# Changing side chains on a minibinder against a glutaredoxin-like protein

The target is a glutaredoxin-like protein from sordariomyceta.

Target sequence: MRASSHLLQQACRITLFTRENCGLCTRAKSALSAVWDSRPFEYREVDIVKPEARRWRDLYDFDVPVAHISKTGAPEEDPKLASAAVKLMHRFTPEDVKAKMDAVEATPLKP

Starting binder sequence: NPPIKNLSEEEKREILELKESLKAMQKRMDALVERLAARIGSPEAAAELRAANEPIRRLIVAIADMVNEWLADNQ

Co-folded model of the target and the binder:
């Protein structure tokens, strides 16, 4: 049984790995915006071409957009753990996003 | 959304394999460029070597973007 908390307004965090001049990235942002209107999530955006994002660029440079879906309380994103992340890549719809959010919410966090 | 265009399963596989080959090649080039740049005694020459790799990387990214869009449109 999930418990809601007034201190946590959003169950999921979605981190979008993205780049400028990327048509699929623009479509991914539109899909995420559509979901957010009815089902808010914590949103983070990583511009992979920035120097501080080099390890994400090494992973995803040829595959953006990539969205990682996690619980809001999950550890910070770590490139070493990216293969295990719940993710969507390239093209995804609002329905795809909601399905991943459902899966993440149904999975308990480790004690 | 438009449905699958007329790419065959074999064509989709070939296009994906091309993208993965280019990605692997660029990763090898990046690693080589960094090793050589670390050994170059001239900072200017090291910068020139890194700069020569960037247009190549940008071209491969553009090809990958096209491939990803074609595969997405043919799902």
């Amino acid at each position: 049984m999930r418990a809601s908390s007034h201190l946590l307004q959003q169950a999921c965090r979605i981190t979008l790995f993205t780049r400028e001049n990327c048509g699929l990235c623009t479509r991914a942002k539109s899909a995420l915006s559509a979901v957010w209107d009815s089902r808010p999530f914590e949103y983070r955006e990583v511009d992979i071409v920035k120097p501080e994002a080099r390890r994400w660029r090494d992973l995803y440079d040829f595959d953006v957009p990539v969205a990682h879906i996690s619980k809001t309380g999950a550890p910070e994103e770590d490139p070493k753990l990216a293969s295990a992340a719940v993710k969507l890549m390239h093209r995804f719809t609002p329905e795809d996003v909601k399905a991943k959010m459902d899966a993440v919410e149904a999975t308990p966090l480790k004690p | 959304n438009p449905p699958i265009k007329n790419l065959s399963e074999e064509e989709k596989r070939e296009i994906l394999e091309l993208k993965e080959s280019l990605k692997a090649m660029q990763k090898r080039m990046d690693a080589l460029v960094e090793r050589l740049a670390a050994r170059i005694g001239s900072p200017e020459a090291a910068a020139e070597l890194r700069a020569a790799n960037e247009p190549i990387r940008r071209l491969i990214v553009a090809i990958a973007d096209m491939v990803n869009e074609w595969l997405a449109d043919n799902q």

None of these binders has been made or tested, and all structures and effects on binding are computed predictions.

## Variant 1: D65N+D73N

Two aspartates on the binder's second helix become asparagines. In the starting design, Asp65 forms a salt bridge with target Arg19, and Asp73 forms one with target Arg91.

Predicted affinity decreases, so the starting design remains the running best. The variant has no reliably modelled position on the target. Asparagine keeps the shape of aspartate without its charge, which suggests that at least one of these charge pairs matters.

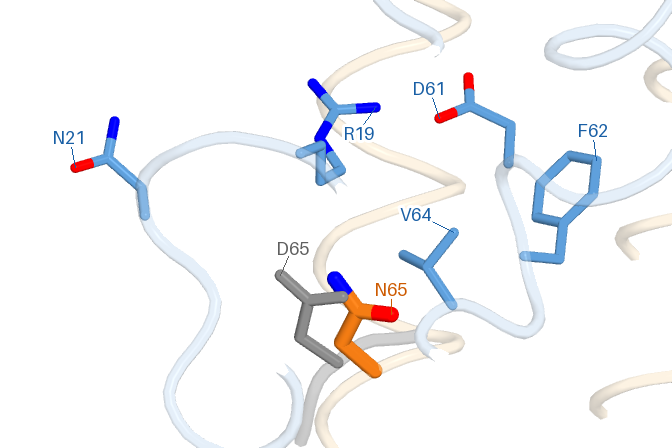
D65N near target Arg19, Asp61 and Phe62, with the old side chain in gray, the new one in orange and target residues in blue. Dashes in these pictures mark polar contacts in a single prediction; some don't hold up in repeat predictions, and the text doesn't count them.

## Variant 2: N1E+R57E

Binder Asn1 lies in a loop and has no steady target contact. Binder Arg57, on the second helix, pairs with target Asp61 and rests against the target's own Arg57, despite the like charges there and at nearby target Arg54.

The variant is expected to be a much weaker binder and is dropped. Its placement is uncertain. Reversing the charge at position 57 could turn attraction to target Asp61 into repulsion, though N1E may also contribute.

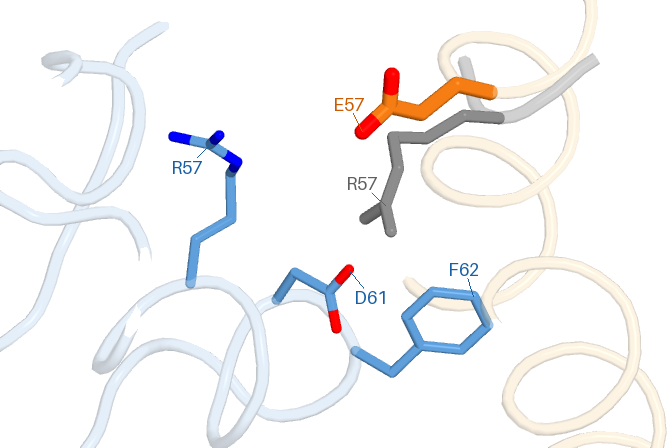
R57E beside target Arg57, Asp61 and Phe62.

## Variant 3: R57M

Here binder Arg57, the partner of target Asp61, is replaced alone, by a long but uncharged methionine.

This change is predicted to impair binding severely and is not kept. No dependable model of the complex emerges. Methionine removes the repulsion from the target's arginines but also the salt bridge, and the bridge appears to be worth more.

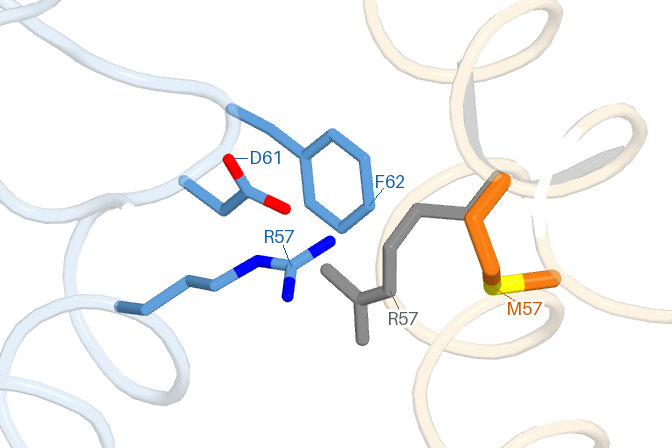
R57M laid onto the earlier design's pose, with target Arg57, Asp61 and Phe62.

## Variant 4: K19E

Lys19, on the binder's first helix, forms a salt bridge with target Asp63. The change reverses its charge.

It is expected to reduce affinity, and the lysine stays. The new contacts cannot be read with confidence. Binder Glu20 already lies close to target Asp63, so a second glutamate would probably add repulsion while removing an attraction.

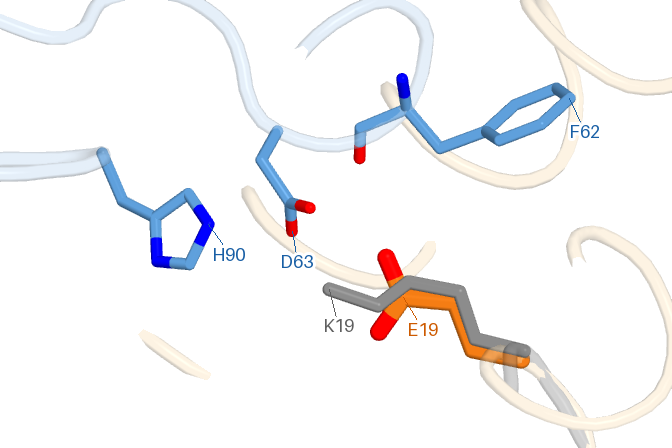
K19E laid onto the earlier design's pose, with target Phe62, Asp63 and His90.

## Variant 5: E54V+E69D

Both changes fall on the binder's second helix, where Glu54 pairs with target Arg57 and Glu69 lies against target Leu24.

Predicted affinity decreases, and neither is carried forward. The model leaves the binding arrangement unresolved. Valine cannot form a salt bridge, and the shorter aspartate may not reach the leucine; either loss could be responsible.

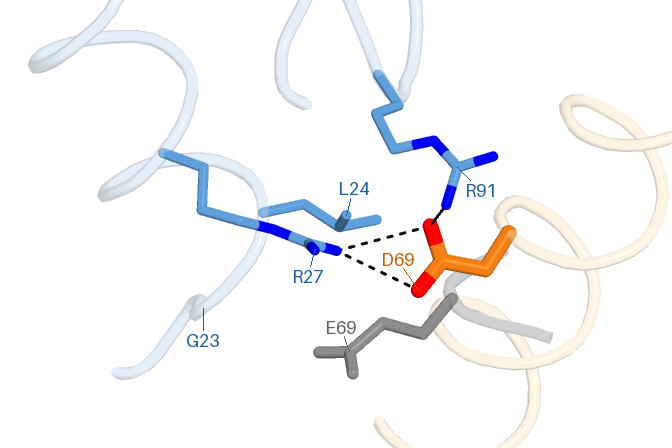
E69D among target Gly23, Leu24, Arg27 and Arg91.

## Variant 6: Q26Y+N68S

Gln26, on the binder's first helix, touches target Phe62. Asn68, on the second, hydrogen-bonds to the backbone of that phenylalanine and sits against target His90.

A much weaker binder is expected, so the pair is set aside. There is no trustworthy pose to inspect. Tyrosine might crowd target Phe62, while serine might be too short to maintain the contact with target His90.

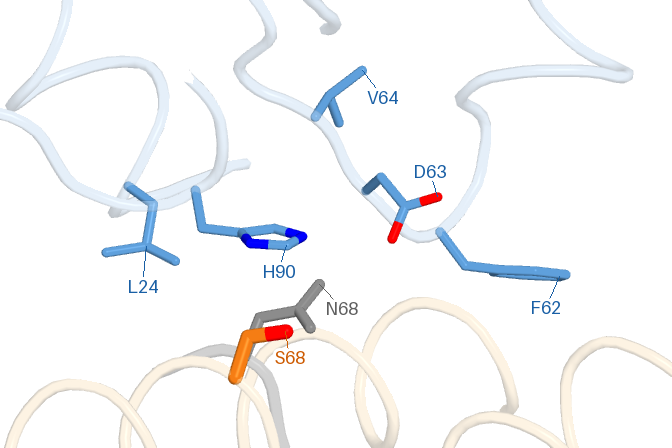
N68S with target Leu24, Phe62, Asp63 and His90.

## Variant 7: K19L+D30E

On the first helix, leucine replaces the lysine that pairs with target Asp63. Binder Asp30, which only grazes target Arg54, grows by one carbon.

Together these are predicted to impair binding, and the starting design stands. The variant does not dock convincingly. As with K19E, the positive charge facing target Asp63 is gone, a plausible common cause, although D30E is not tested separately.

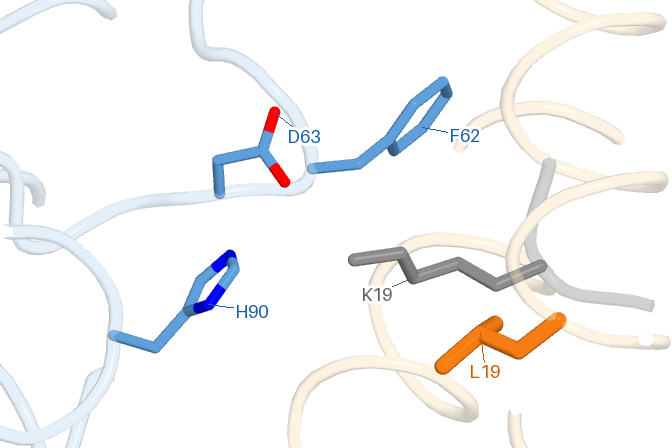
K19L near target Phe62, Asp63 and His90.

## Variant 8: K27P+E54Y

Binder Lys27 lies within the first helix and makes only marginal contact with target Asp58. Binder Glu54 supplies the salt bridge to target Arg57.

Predicted affinity decreases sharply, and both changes are discarded. The modelled complex is too uncertain to interpret. Proline lacks the backbone NH that a helix needs and may distort the binder, while tyrosine gives up the charge pair.

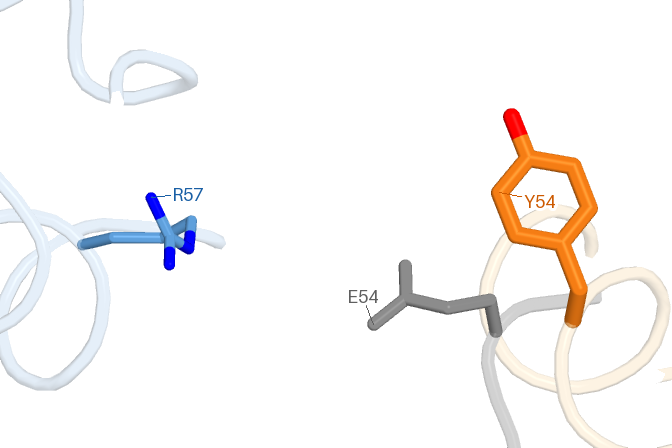
E54Y next to target Arg57.

## Variant 9: N68R+A72L

Two larger side chains enter the second helix. Binder Asn68 contacts target Phe62 and His90, while Ala72 nestles against target Arg91 and hydrogen-bonds to it through the backbone.

The combination is expected to reduce affinity greatly and is not adopted. No clear binding mode is found. Arginine would bring positive charge toward target His90 and Arg91, and leucine may not fit where alanine approaches so closely.

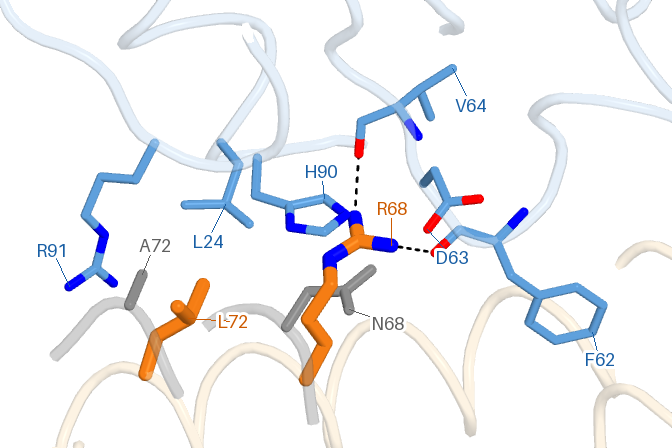
N68R and A72L with target Phe62, His90 and Arg91.

## Variant 10: E14Q+I60T

Binder Glu14, on the first helix, makes no lasting contact with the target. Ile60, on the second, is one of several side chains surrounding target Phe62.

Predicted affinity increases, and this variant becomes the running best. Thr60 still touches the phenylalanine, and Gln14 remains out of contact. Binder Arg57 now lies against target Asp61 instead of target Arg57, binder Val61 also reaches that aspartate, and binder Asp73 gains a salt bridge with target Arg27. The smaller threonine may let the helix settle differently, but the gain cannot be assigned to either change alone.

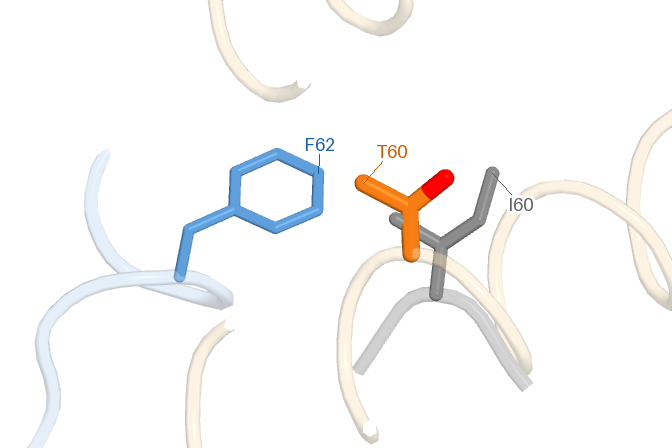
I60T against target Phe62.

## Variant 11: N68R+D73N

In the running best, binder Asn68 still contacts target His90 and the Phe62 backbone, and binder Asp73 pairs with target Arg27.

These changes are predicted to impair binding strongly and are left behind. The binder's position becomes doubtful. Both make this end of the helix more positive, which probably suits it poorly to a surface bearing target Arg27 and Arg91.

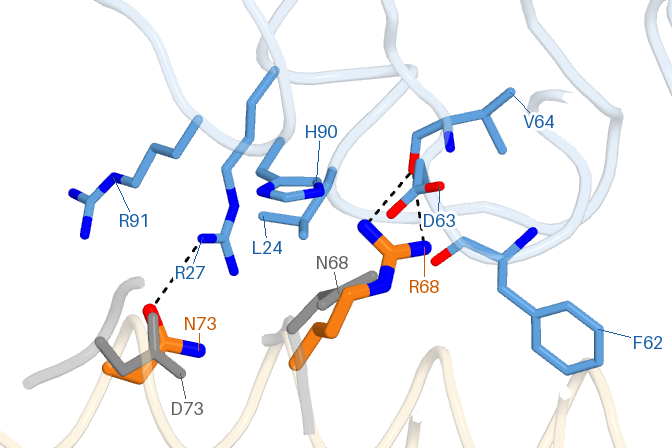
N68R and D73N near target Arg27, Phe62, His90 and Arg91.

## Variant 12: E34I+R57N

Binder Glu34, on the first helix, just brushes target Arg54. Binder Arg57 forms its salt bridge with target Asp61 and leans on both that residue and target Phe62.

The result is expected to be a far weaker binder, leaving the running best unchanged. Again, no pose can be trusted. E34I may play a part, but asparagine, like glutamate and methionine before it, cannot offer target Asp61 a positive charge.

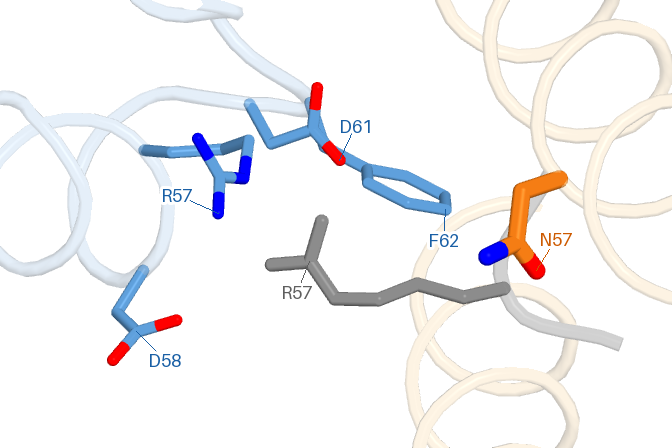
R57N with target Arg57, Asp58, Asp61 and Phe62.

## Variant 13: K23I

Lys23, on the binder's first helix, does two jobs: it lies against target Phe62 and forms a salt bridge with target Asp63.

Predicted affinity decreases with isoleucine, so lysine is retained. Ile23 preserves the contact with the phenylalanine but not the bridge. Binder Lys19 also loses its bridge to target Asp63, Ala64 its contact with target Phe62, and Asn68 its hydrogen bond. Lys23 thus seems to help hold this target loop in place for its neighbours.

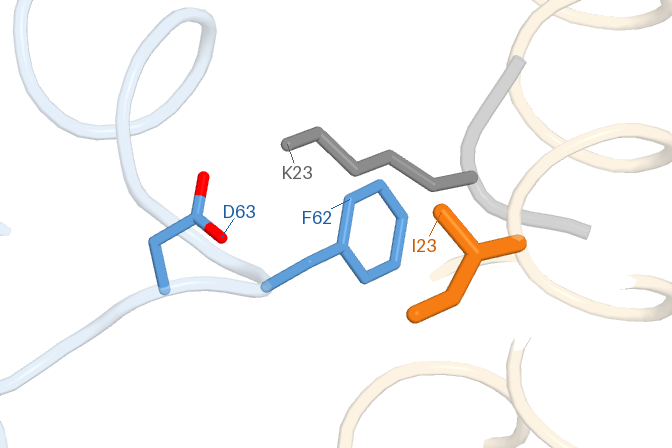
K23I beside target Phe62 and Asp63.

## Variant 14: N68M

Methionine replaces binder Asn68, which touches target His90 and hydrogen-bonds to the backbone of target Phe62.

This single change is expected to enhance affinity and joins the running best. Met68 keeps the contact with the histidine without the hydrogen bond. Binder Arg57 no longer presses against target Asp61, though their salt bridge persists. The hydrogen bond is evidently dispensable, and a flexible, nonpolar chain may fit the histidine better. The earlier variants with serine or arginine here offered no such chain.

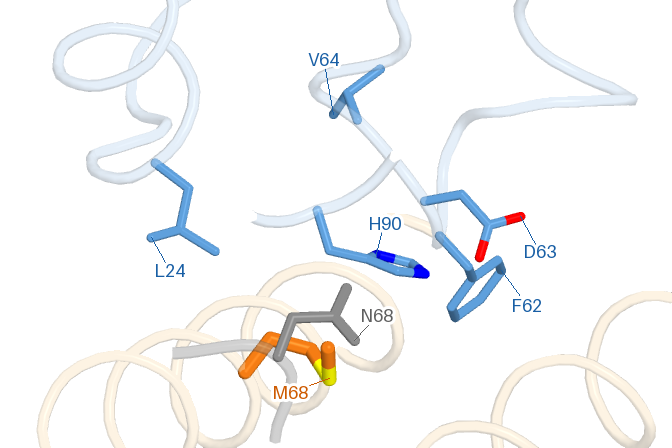
N68M with target Leu24, Phe62, Asp63 and His90.

## Variant 15: L22R+T60F

Binder Leu22, on the first helix, lies at the very edge of contact with target Phe62, while Thr60 touches it directly.

Predicted affinity decreases steeply, and the pair is rejected. Phe60 still meets the target's phenylalanine, whereas Arg22 has no consistent target contact. The contacts do not explain so large a drop. A rigid ring may fit poorly at position 60, or losing the leucine may disturb the binder's own packing.

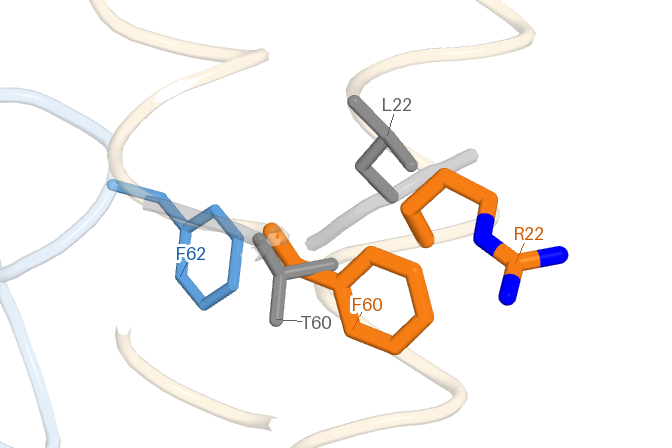
T60F and L22R around target Phe62.

## Variant 16: V61H+Q75W

Binder Val61 sits against target Asp61 and Phe62. Gln75, at the binder's C-terminus, hydrogen-bonds to target Arg91.

The variant is expected to be a much weaker binder and goes no further. His61 keeps both contacts and adds a hydrogen bond to the backbone of target Asp61, and binder Lys27 gains a salt bridge with the same residue. However, Trp75 loses touch with the target, and binder Glu54 loses its bridge to target Arg57. The larger histidine may shift the helix, with the new bonds failing to repay those lost.

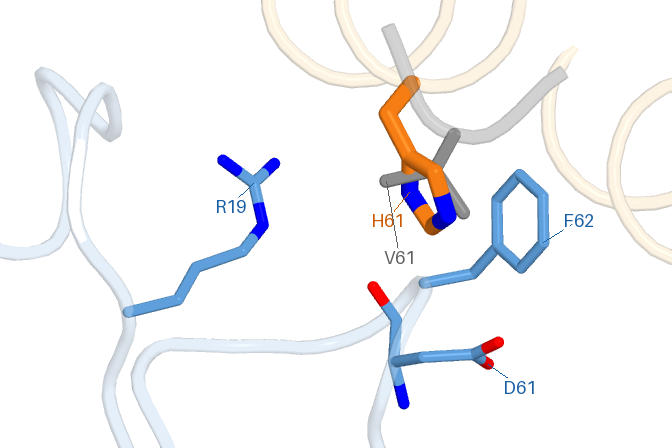
V61H among target Arg19, Asp61 and Phe62.

## Variant 17: K19E+M68E

In the running best, binder Lys19 touches target Phe62 and pairs with target Asp63, while Met68 rests on target His90. Both become glutamate.

This is predicted to impair binding greatly, so both original residues stay. The complex cannot be modelled with any assurance. K19E was already unfavorable alone, and a further negative charge near target Asp63, in place of the nonpolar methionine, may compound the problem.

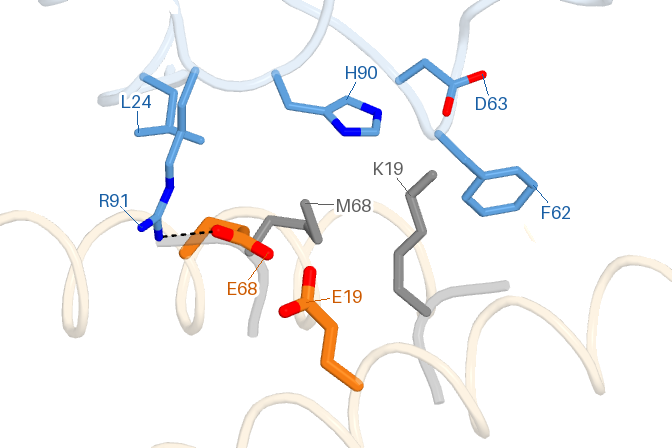
M68E and K19E with target Phe62, Asp63 and His90.

## Variant 18: T60R+V67L

Both changes lie on the second helix. Binder Thr60 contacts target Phe62, and Val67 has no regular contact with the target.

Predicted affinity increases, making this the running best. Arg60 lies against the phenylalanine, and Leu67 stays clear of the target. Arginine can lay its flexible chain or charged end against an aromatic ring, and leucine favors helices more than valine does. Either could help, but the contacts are essentially unchanged and do not settle the question.

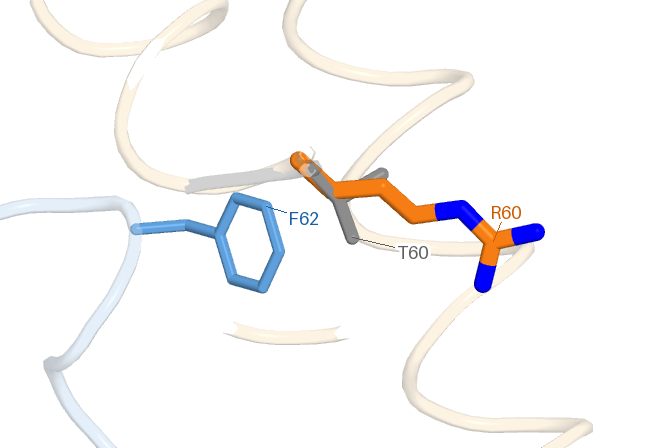
T60R against target Phe62.

## Variant 19: V61A+D73A

Alanine replaces binder Val61, which touches target Asp61 and Phe62, and binder Asp73, which pairs with target Arg27.

The changes are expected to reduce affinity and are not kept. Ala61 only skims target Arg19, Asp61 and Phe62, and Ala73 makes no stable contact. Looser packing, the missing salt bridge or both probably account for the decline.

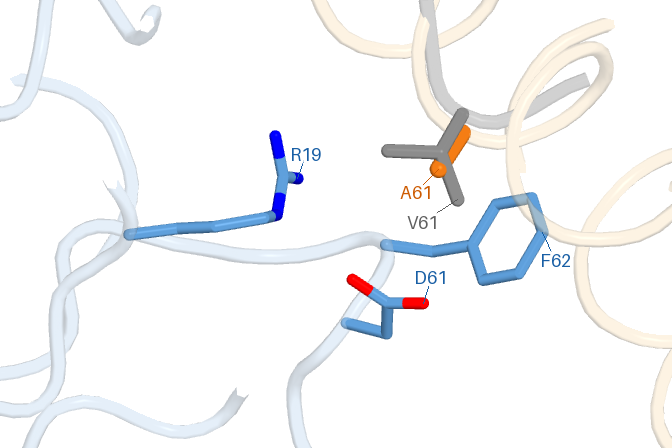
V61A near target Arg19, Asp61 and Phe62.

## The resulting design

The best design overall is variant 18, which differs from the start by E14Q+I60R+V67L+N68M. It is expected to be a much stronger binder, and its interface is modelled with confidence.

Final binder sequence: NPPIKNLSEEEKRQILELKESLKAMQKRMDALVERLAARIGSPEAAAELRAANEPIRRLRVAIADMLMEWLADNQ

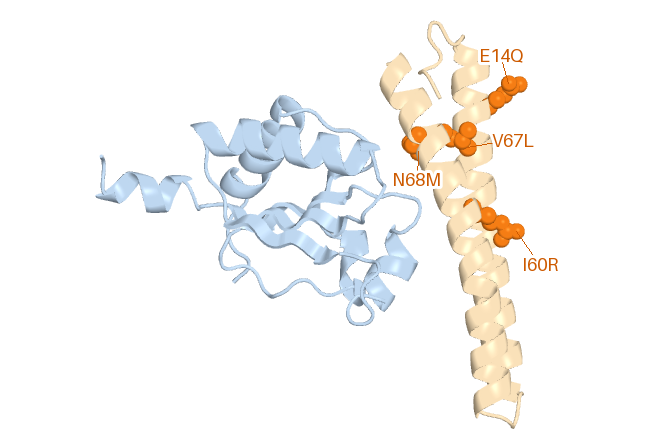
The final complex, with the target in pale blue, the binder in pale orange and side chains that differ from the start as orange spheres.

## What this target wants from a binder

The predictions favor a binder that surrounds target Phe62 with both helices, using Lys19, Lys23 and Gln26 on the first and Arg60, Val61 and Ala64 on the second. Position 60 accommodates isoleucine, threonine or arginine, so it need not be hydrophobic. Variants with a smaller or larger residue than valine at 61 fare worse, though each carries a second change.

Around this centre, they favor complementary charges. Single changes support binder Lys19 and Lys23 opposite target Asp63, and binder Arg57 opposite target Asp61. On the acidic side, binder Glu54 meets target Arg57, Asp65 meets target Arg19, and Glu69 and Asp73 meet target Arg27. The evidence for these acids comes only from paired changes.

At binder position 68, methionine against target His90 is the one predicted gain traceable to a single change. Next to it on the helix, the small Ala72 fits against target Arg91.

The predictions argue most firmly against removing or reversing the positive charges at binder positions 19, 23 and 57. More tentatively, they disfavor neutralizing the second helix's acids, placing a charge at 68, adding bulk at 26 or 72, and putting proline inside a helix.